The target was a bacterial cold-shock protein: MSGRFLTNSRRTGCVSIEPRGSEREEDRTLKERGLVKWFNAAKGYGFIQRDTGEDVFVHFTAIEMSGYRSLDEGTEVEYMLYQGPKGLLARDVIPAAVAVGD

The starting nanobody, numbered sequentially along its chain, was: EVQLLESGGGLVQPGGSLRLSCAASGFGSDDIMEYWVRQAPGKGPEWVSTINWIDNSIYYADSVKGRFTISRDNSKNTLYLQMNSLRAEDTAVYYCAKLPSGGSDYPPDYRGQGTLVTVSS

Predicted starting complex, target first:
């Protein structure tokens, strides 16, 4: 009864098909980039346009900027997309000039 | 056609209270937002408070947070702004406004003629 051999099956080197791009994938929720279509600080809201053409509502309270709580037209932003019962809404909106460094 | 009528403004001493009303009529629109804006003499418009129907949330400007409360009576189709602890800097004409669904191309705002609030000792 002394068959002390732990068989070590060869874990096959099946290369999982990884999409191209970097090996580091940030597993984030639905962060997107878009361009500010317009924003009216006096009214406290505006819209971001997606590449697909839909408009996404942004209230100024969703803007995550130190010291700055407005958006200029044409600014590229990153945001979390939410689908509400009456349309699309942006949260956690920041200017997209911030790059993730390596 | 949508009509909005603000009321409830007046002269009040600092520390006092007023309740503004915004009665709406002639609508069946599907609003995505209702809000209050004010304009002090010689200044541009300033956002005050919002009910956002997209996510059913309520927001206040930092200058009024803790002092003002926005609310709505759906049975009367009336938006309210309860203003407490009023200060001289709250002196302005107050307007209610709506943003209907589909108004993303810089839509016409539906707003009334406004109601004047004067806070003075």

All structures and binding effects described here were computed, and however plausible, none was measured.

The first variant, with serine in place of the binder's Asp31, leucine in place of Trp53 and glutamate in place of Asp109, outperformed the starting design in silico and became the baseline. Ser31 in CDR1 kept a backbone hydrogen bond to target Lys86, and Leu53 in CDR2 still lay against that lysine. Glu109 in CDR3 retained the salt bridge to target Lys43 and the hydrogen bond to Tyr45, while its longer side chain now rested on the tyrosine. Packing also changed elsewhere, and this comparison could credit no single replacement.

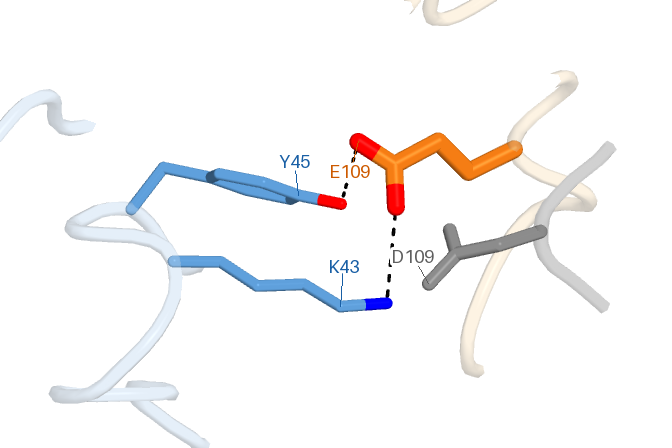
Glutamate (orange) in place of Asp109 (gray), with target Lys43 and Tyr45 (blue). Throughout, dashed lines are the polar contacts of just the one model drawn; the discussion ignores those that don't recur across predictions.

Leucine in place of Ile54 scored below the baseline. This CDR2 isoleucine had nestled among target Phe57, Tyr82, Lys86, Gly87 and Leu89, and the variant could not be placed reliably. Since the two side chains are similar in size and hydrophobicity, the position of the branch probably mattered.

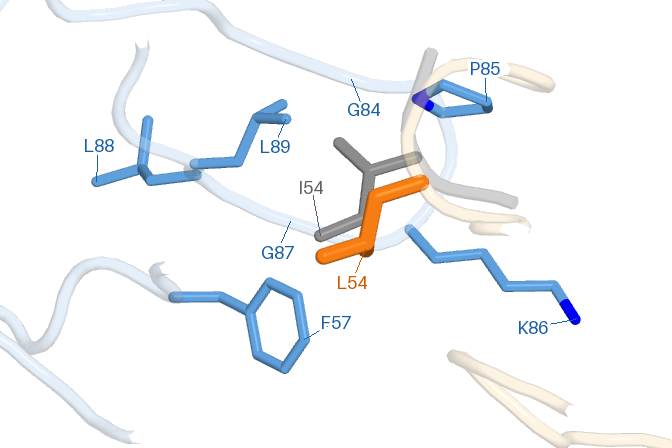
Leucine in place of Ile54, with target Phe57 and the stretch from Gly84 to Leu89.

A variant combining glutamate in place of the binder's Asp55, glycine in place of Tyr106 and aspartate in place of Glu109 was a far poorer predicted binder. Asp55 in CDR2 had formed a salt bridge with target Arg91, while in CDR3 Tyr106 had leaned on target Trp38 and Glu109 had engaged target Lys43 and Tyr45. With the new pose uncertain, the loss could not be assigned to one site.

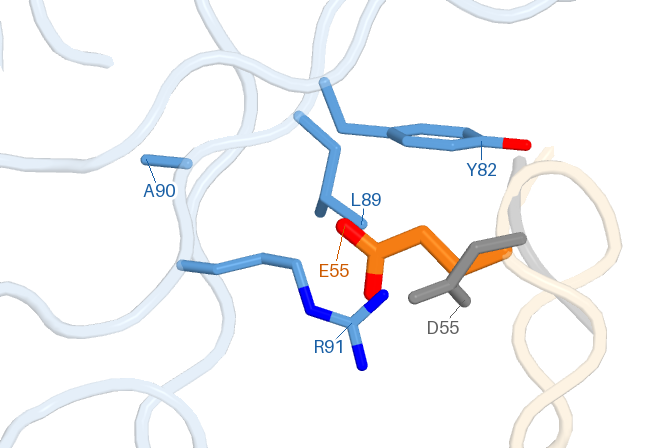
Glutamate in place of binder Asp55, laid onto the earlier pose beside target Tyr82, Leu89 and Arg91.

Tryptophan in place of Leu53 was predicted to weaken binding. Leucine had rested against target Lys86, and restoring the bulkier starting residue left the binding mode unresolved. This single reversal suggested that Leu53 had contributed to the first variant's gain.

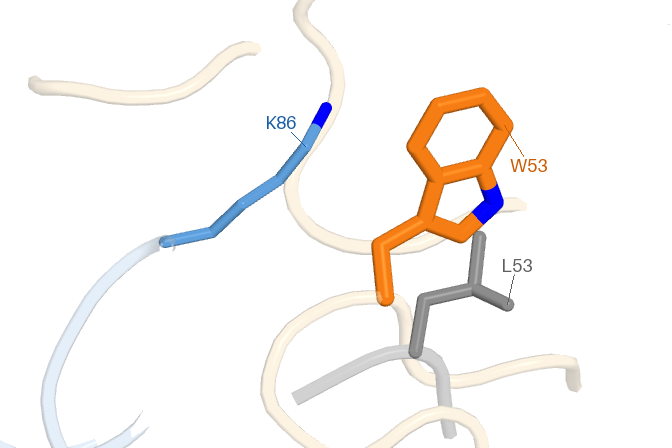
Tryptophan in place of Leu53, beside target Lys86.

With proline in place of Tyr35, the nanobody was less likely to bind, by the model. The CDR1 tyrosine had touched target Tyr45, and no dependable pose emerged without it. Proline removes the aromatic ring and a backbone hydrogen-bond donor, so either packing or local structure may have suffered.

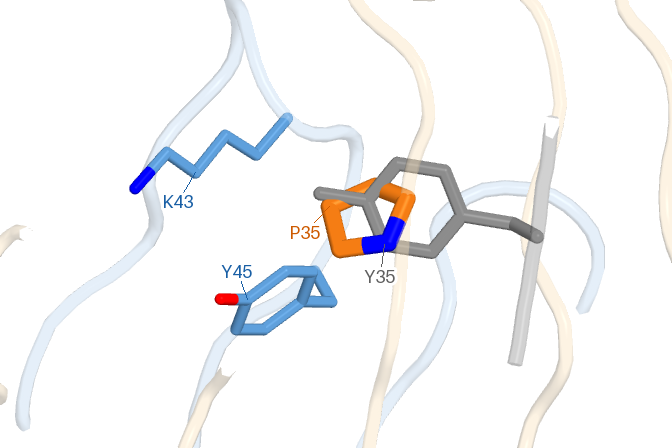
Proline in place of Tyr35, with target Lys43 and Tyr45.

Aspartate in place of Ser101 underperformed by a wide margin in silico. The CDR3 serine had only grazed target Lys86, and the variant's placement was uncertain, so the contacts did not explain the loss. A nearby lysine was evidently not enough to favor an acidic side chain.

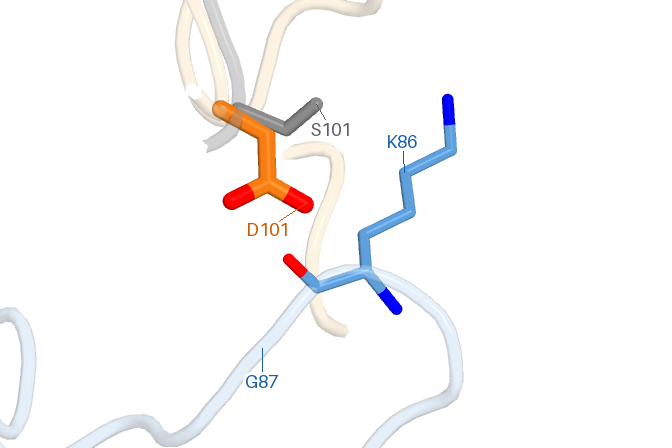
Aspartate in place of Ser101, laid onto the earlier pose near target Lys86 and Gly87.

Isoleucine in place of Asn52 scored far above the baseline and was carried forward. The CDR2 asparagine had scarcely reached target Phe57 and Leu89, whereas isoleucine fitted against both and against His59. A compact nonpolar side chain probably suited this largely hydrophobic patch better than an amide. In CDR3, Ser104 gained contacts with target Lys37 and Asp55, while Pro107 lost its contact with target Phe47.

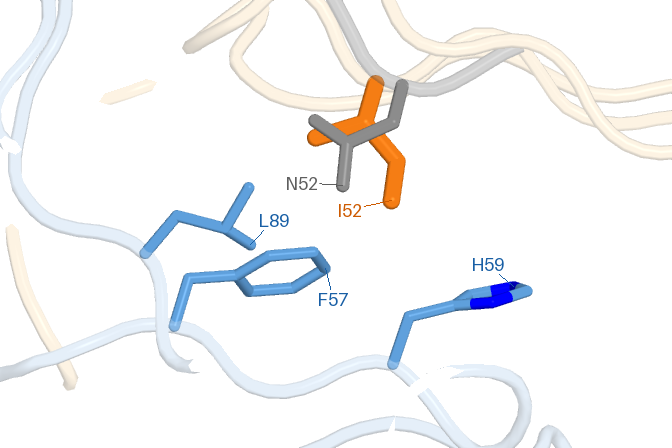
Isoleucine in place of Asn52, with target Phe57, His59 and Leu89.

Together, leucine in place of Met33, leucine in place of Thr50 and aspartate in place of Leu99 were predicted to weaken binding sharply. Met33 in CDR1 and Leu99 in CDR3 had both covered target Tyr45 and Phe57, and Thr50 in CDR2 had met target His59. The model could not settle on a complex. Burying a charge against aromatic rings was a plausible cost, but none of these replacements was tested alone.

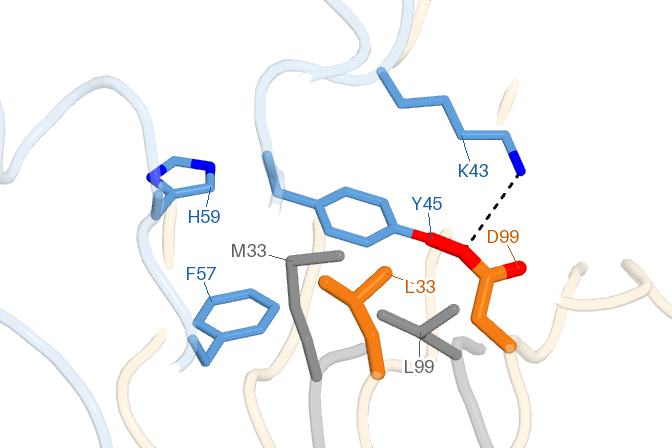
Leucine in place of Met33 and aspartate in place of Leu99, with target Lys43, Tyr45, Phe57 and His59.

Arginine in place of Ser104 scored about level with the baseline and was not kept. The CDR3 serine had hydrogen-bonded with target Lys37, Trp38 and Asp55, partly through backbone atoms, and had touched Phe47. Arginine merely brushed target Asp55, and the contacts did not explain why losing that network cost so little.

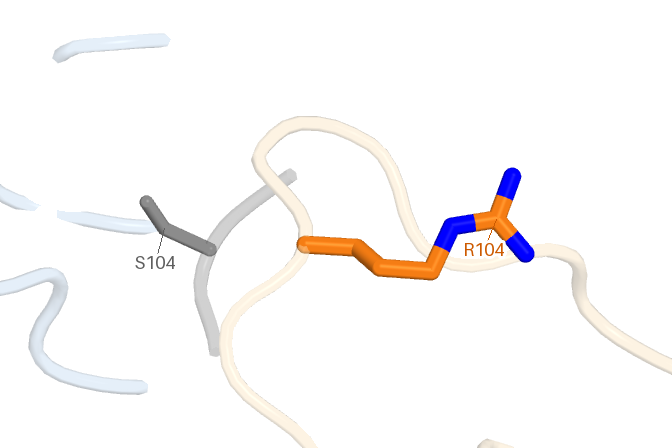
Arginine in place of Ser104, with the old binder laid onto the new pose.

Valine in place of Tyr106 left predicted binding essentially unchanged, and the baseline stood. Tyrosine had lain against target Trp38, which valine hardly reached. The contact between the two rings therefore seemed to bring little net benefit.

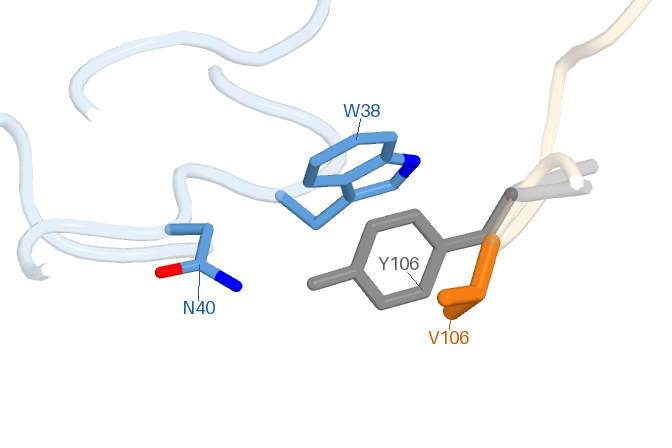
Valine in place of Tyr106, with target Trp38 and Asn40.

Tyrosine in place of Ile52 made a much poorer predicted binder. Isoleucine had fitted against target Phe57, His59 and Leu89, but the variant had no trustworthy pose. The large ring and its hydroxyl probably exceeded what that space could accommodate.

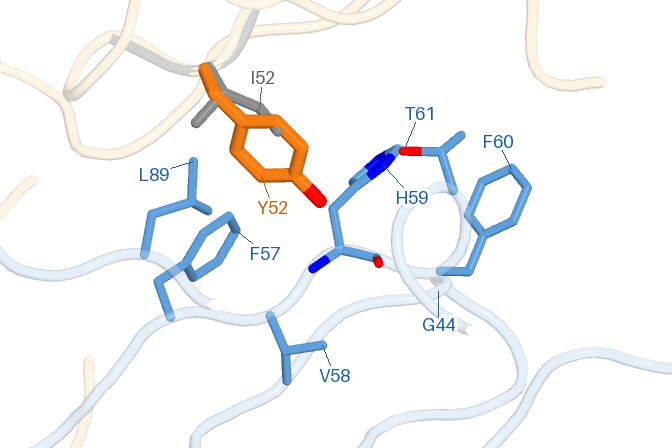
Tyrosine in place of Ile52, laid onto the earlier pose among target residues including Phe57, His59 and Leu89.

Glycine in place of Tyr106, this time alone, outperformed the baseline in silico and was adopted. The contact with target Trp38 disappeared and the pose shifted, bringing binder Tyr35 against target Tyr45 while Ser104 lost its packing against target Asp55. Since valine had been neutral, the gain may have come from glycine's backbone freedom or from removing the side chain entirely. The result also cast suspicion on Glu55 and Asp109 in the earlier combination, although that variant had lacked Ile52.

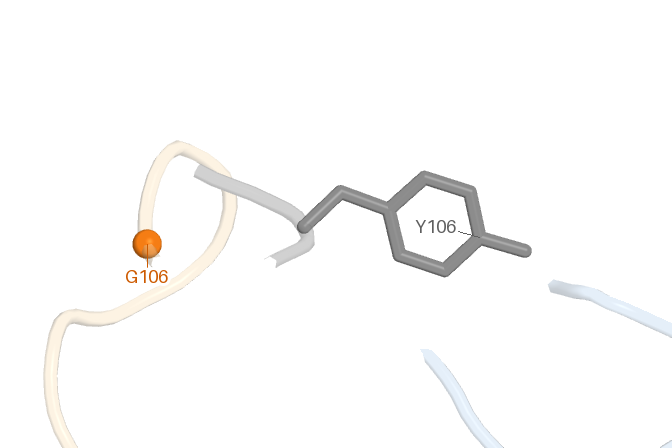
Glycine in place of Tyr106, with the old binder laid onto the new pose.

With glutamine in place of Thr50, the design was far less likely to bind, by the model. Glutamine kept threonine's contact with target His59 and added a hydrogen bond to it, but the pose moved and binder Tyr35 came away from target Tyr45. Making room for the longer side chain apparently cost more than the new bond returned.

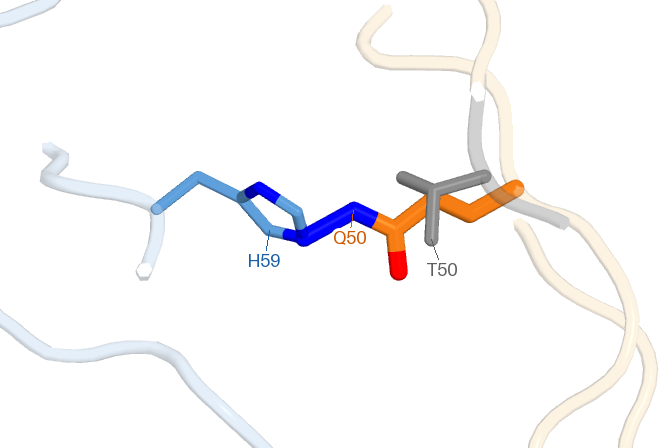
Glutamine in place of Thr50, beside target His59.

A variant with arginine in place of Asp30, threonine in place of Ile52 and proline in place of Ile58 scored far below the baseline. Asp30 in CDR1 had only skimmed target Lys86, and Ile58 in CDR2 had made no consistent contact, whereas Ile52 had covered the patch around target Phe57. No reliable complex emerged. Added polarity at position 52, a backbone distorted by proline or the charge reversal could each have contributed.

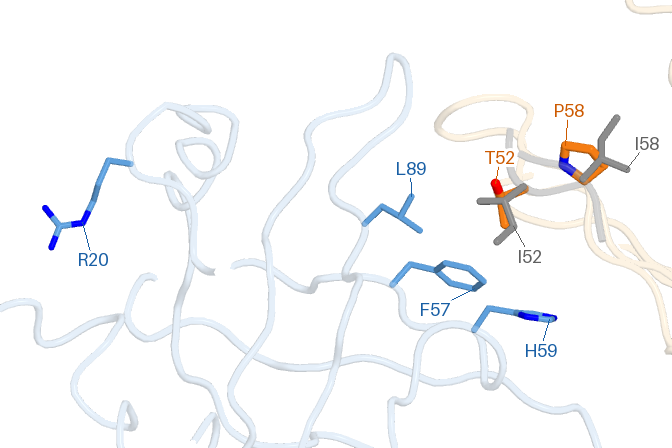
Threonine in place of Ile52 and proline in place of Ile58, with target Arg20, Phe57, His59 and Leu89.

Arginine in place of Tyr35 roughly matched the baseline in silico and was not retained. In a shifted pose, it gave up tyrosine's contact with target Tyr45 to lie along Lys43 and hydrogen-bond to that residue's backbone. Binder Glu109 moved its packing the opposite way, from Lys43 to Tyr45, so the exchanges may have balanced.

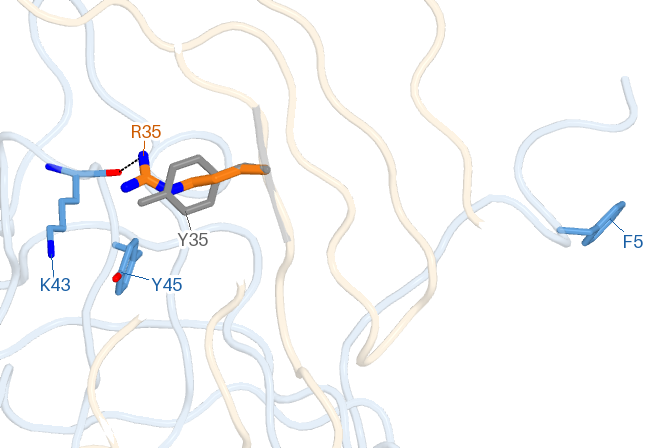
Arginine in place of Tyr35, with target Phe5, Lys43 and Tyr45.

Phenylalanine in place of Met33 was predicted to weaken binding. It preserved methionine's contacts with target Tyr45 and Phe57 and also reached His59, so lost contacts were not the explanation. Flexible methionine may have fitted among those rings more comfortably than another rigid ring.

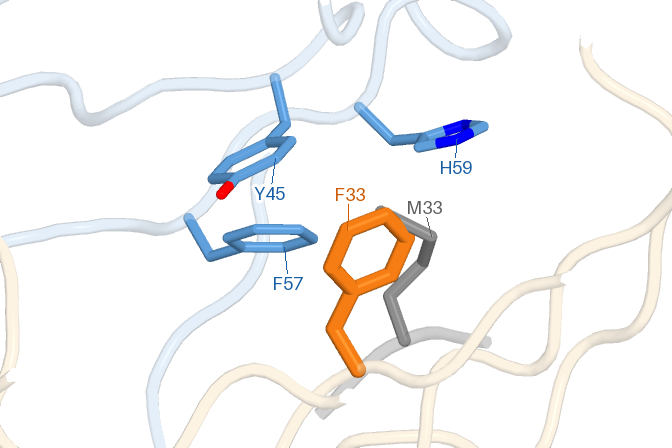
Phenylalanine in place of Met33, with target Tyr45, Phe57 and His59.

The best design carried Ser31, Ile52, Leu53, Gly106 and Glu109. It was a far better predicted binder than the starting nanobody, and its interface was modelled with confidence.

Its sequence was: EVQLLESGGGLVQPGGSLRLSCAASGFGSDSIMEYWVRQAPGKGPEWVSTIILIDNSIYYADSVKGRFTISRDNSKNTLYLQMNSLRAEDTAVYYCAKLPSGGSDGPPEYRGQGTLVTVSS

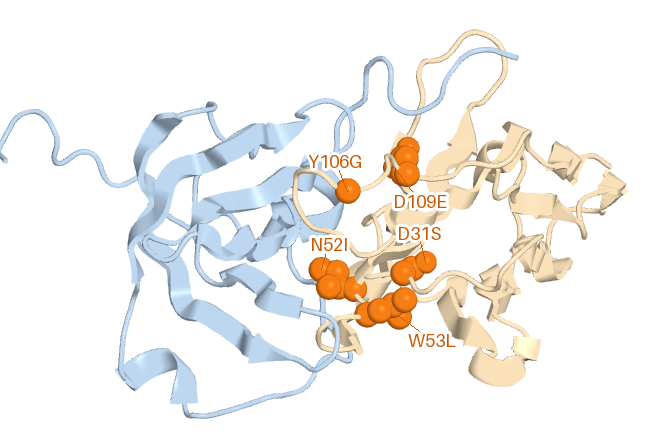
The final complex, with the target pale blue, the binder pale orange and the side chains that differ from the start as orange spheres.

Overall, the predictions favored closely fitted nonpolar side chains over the target's exposed Tyr45, Phe47, Phe57, His59 and Leu89. Binder Ile32, Met33, Ile52, Ile54 and Leu99 covered that surface. The clearest preference was for isoleucine at position 52, with further preferences for isoleucine over leucine at 54, methionine over phenylalanine at 33, leucine over tryptophan at 53 and short threonine over glutamine at 50. Around this core, binder Asp55, Asp105 and Glu109 paired with target Arg91, Lys37 and Lys43, respectively, although none of those salt bridges was tested alone. Position 106 did best as glycine, and positions 35 and 104 tolerated arginine without gain.

The predictions disfavored extra bulk near target Phe57 and His59, proline at binder position 35 and aspartate at 101. They rewarded shape and fit more consistently than added contacts, since a new hydrogen bond accompanied a large predicted loss and giving up an aromatic contact accompanied a gain.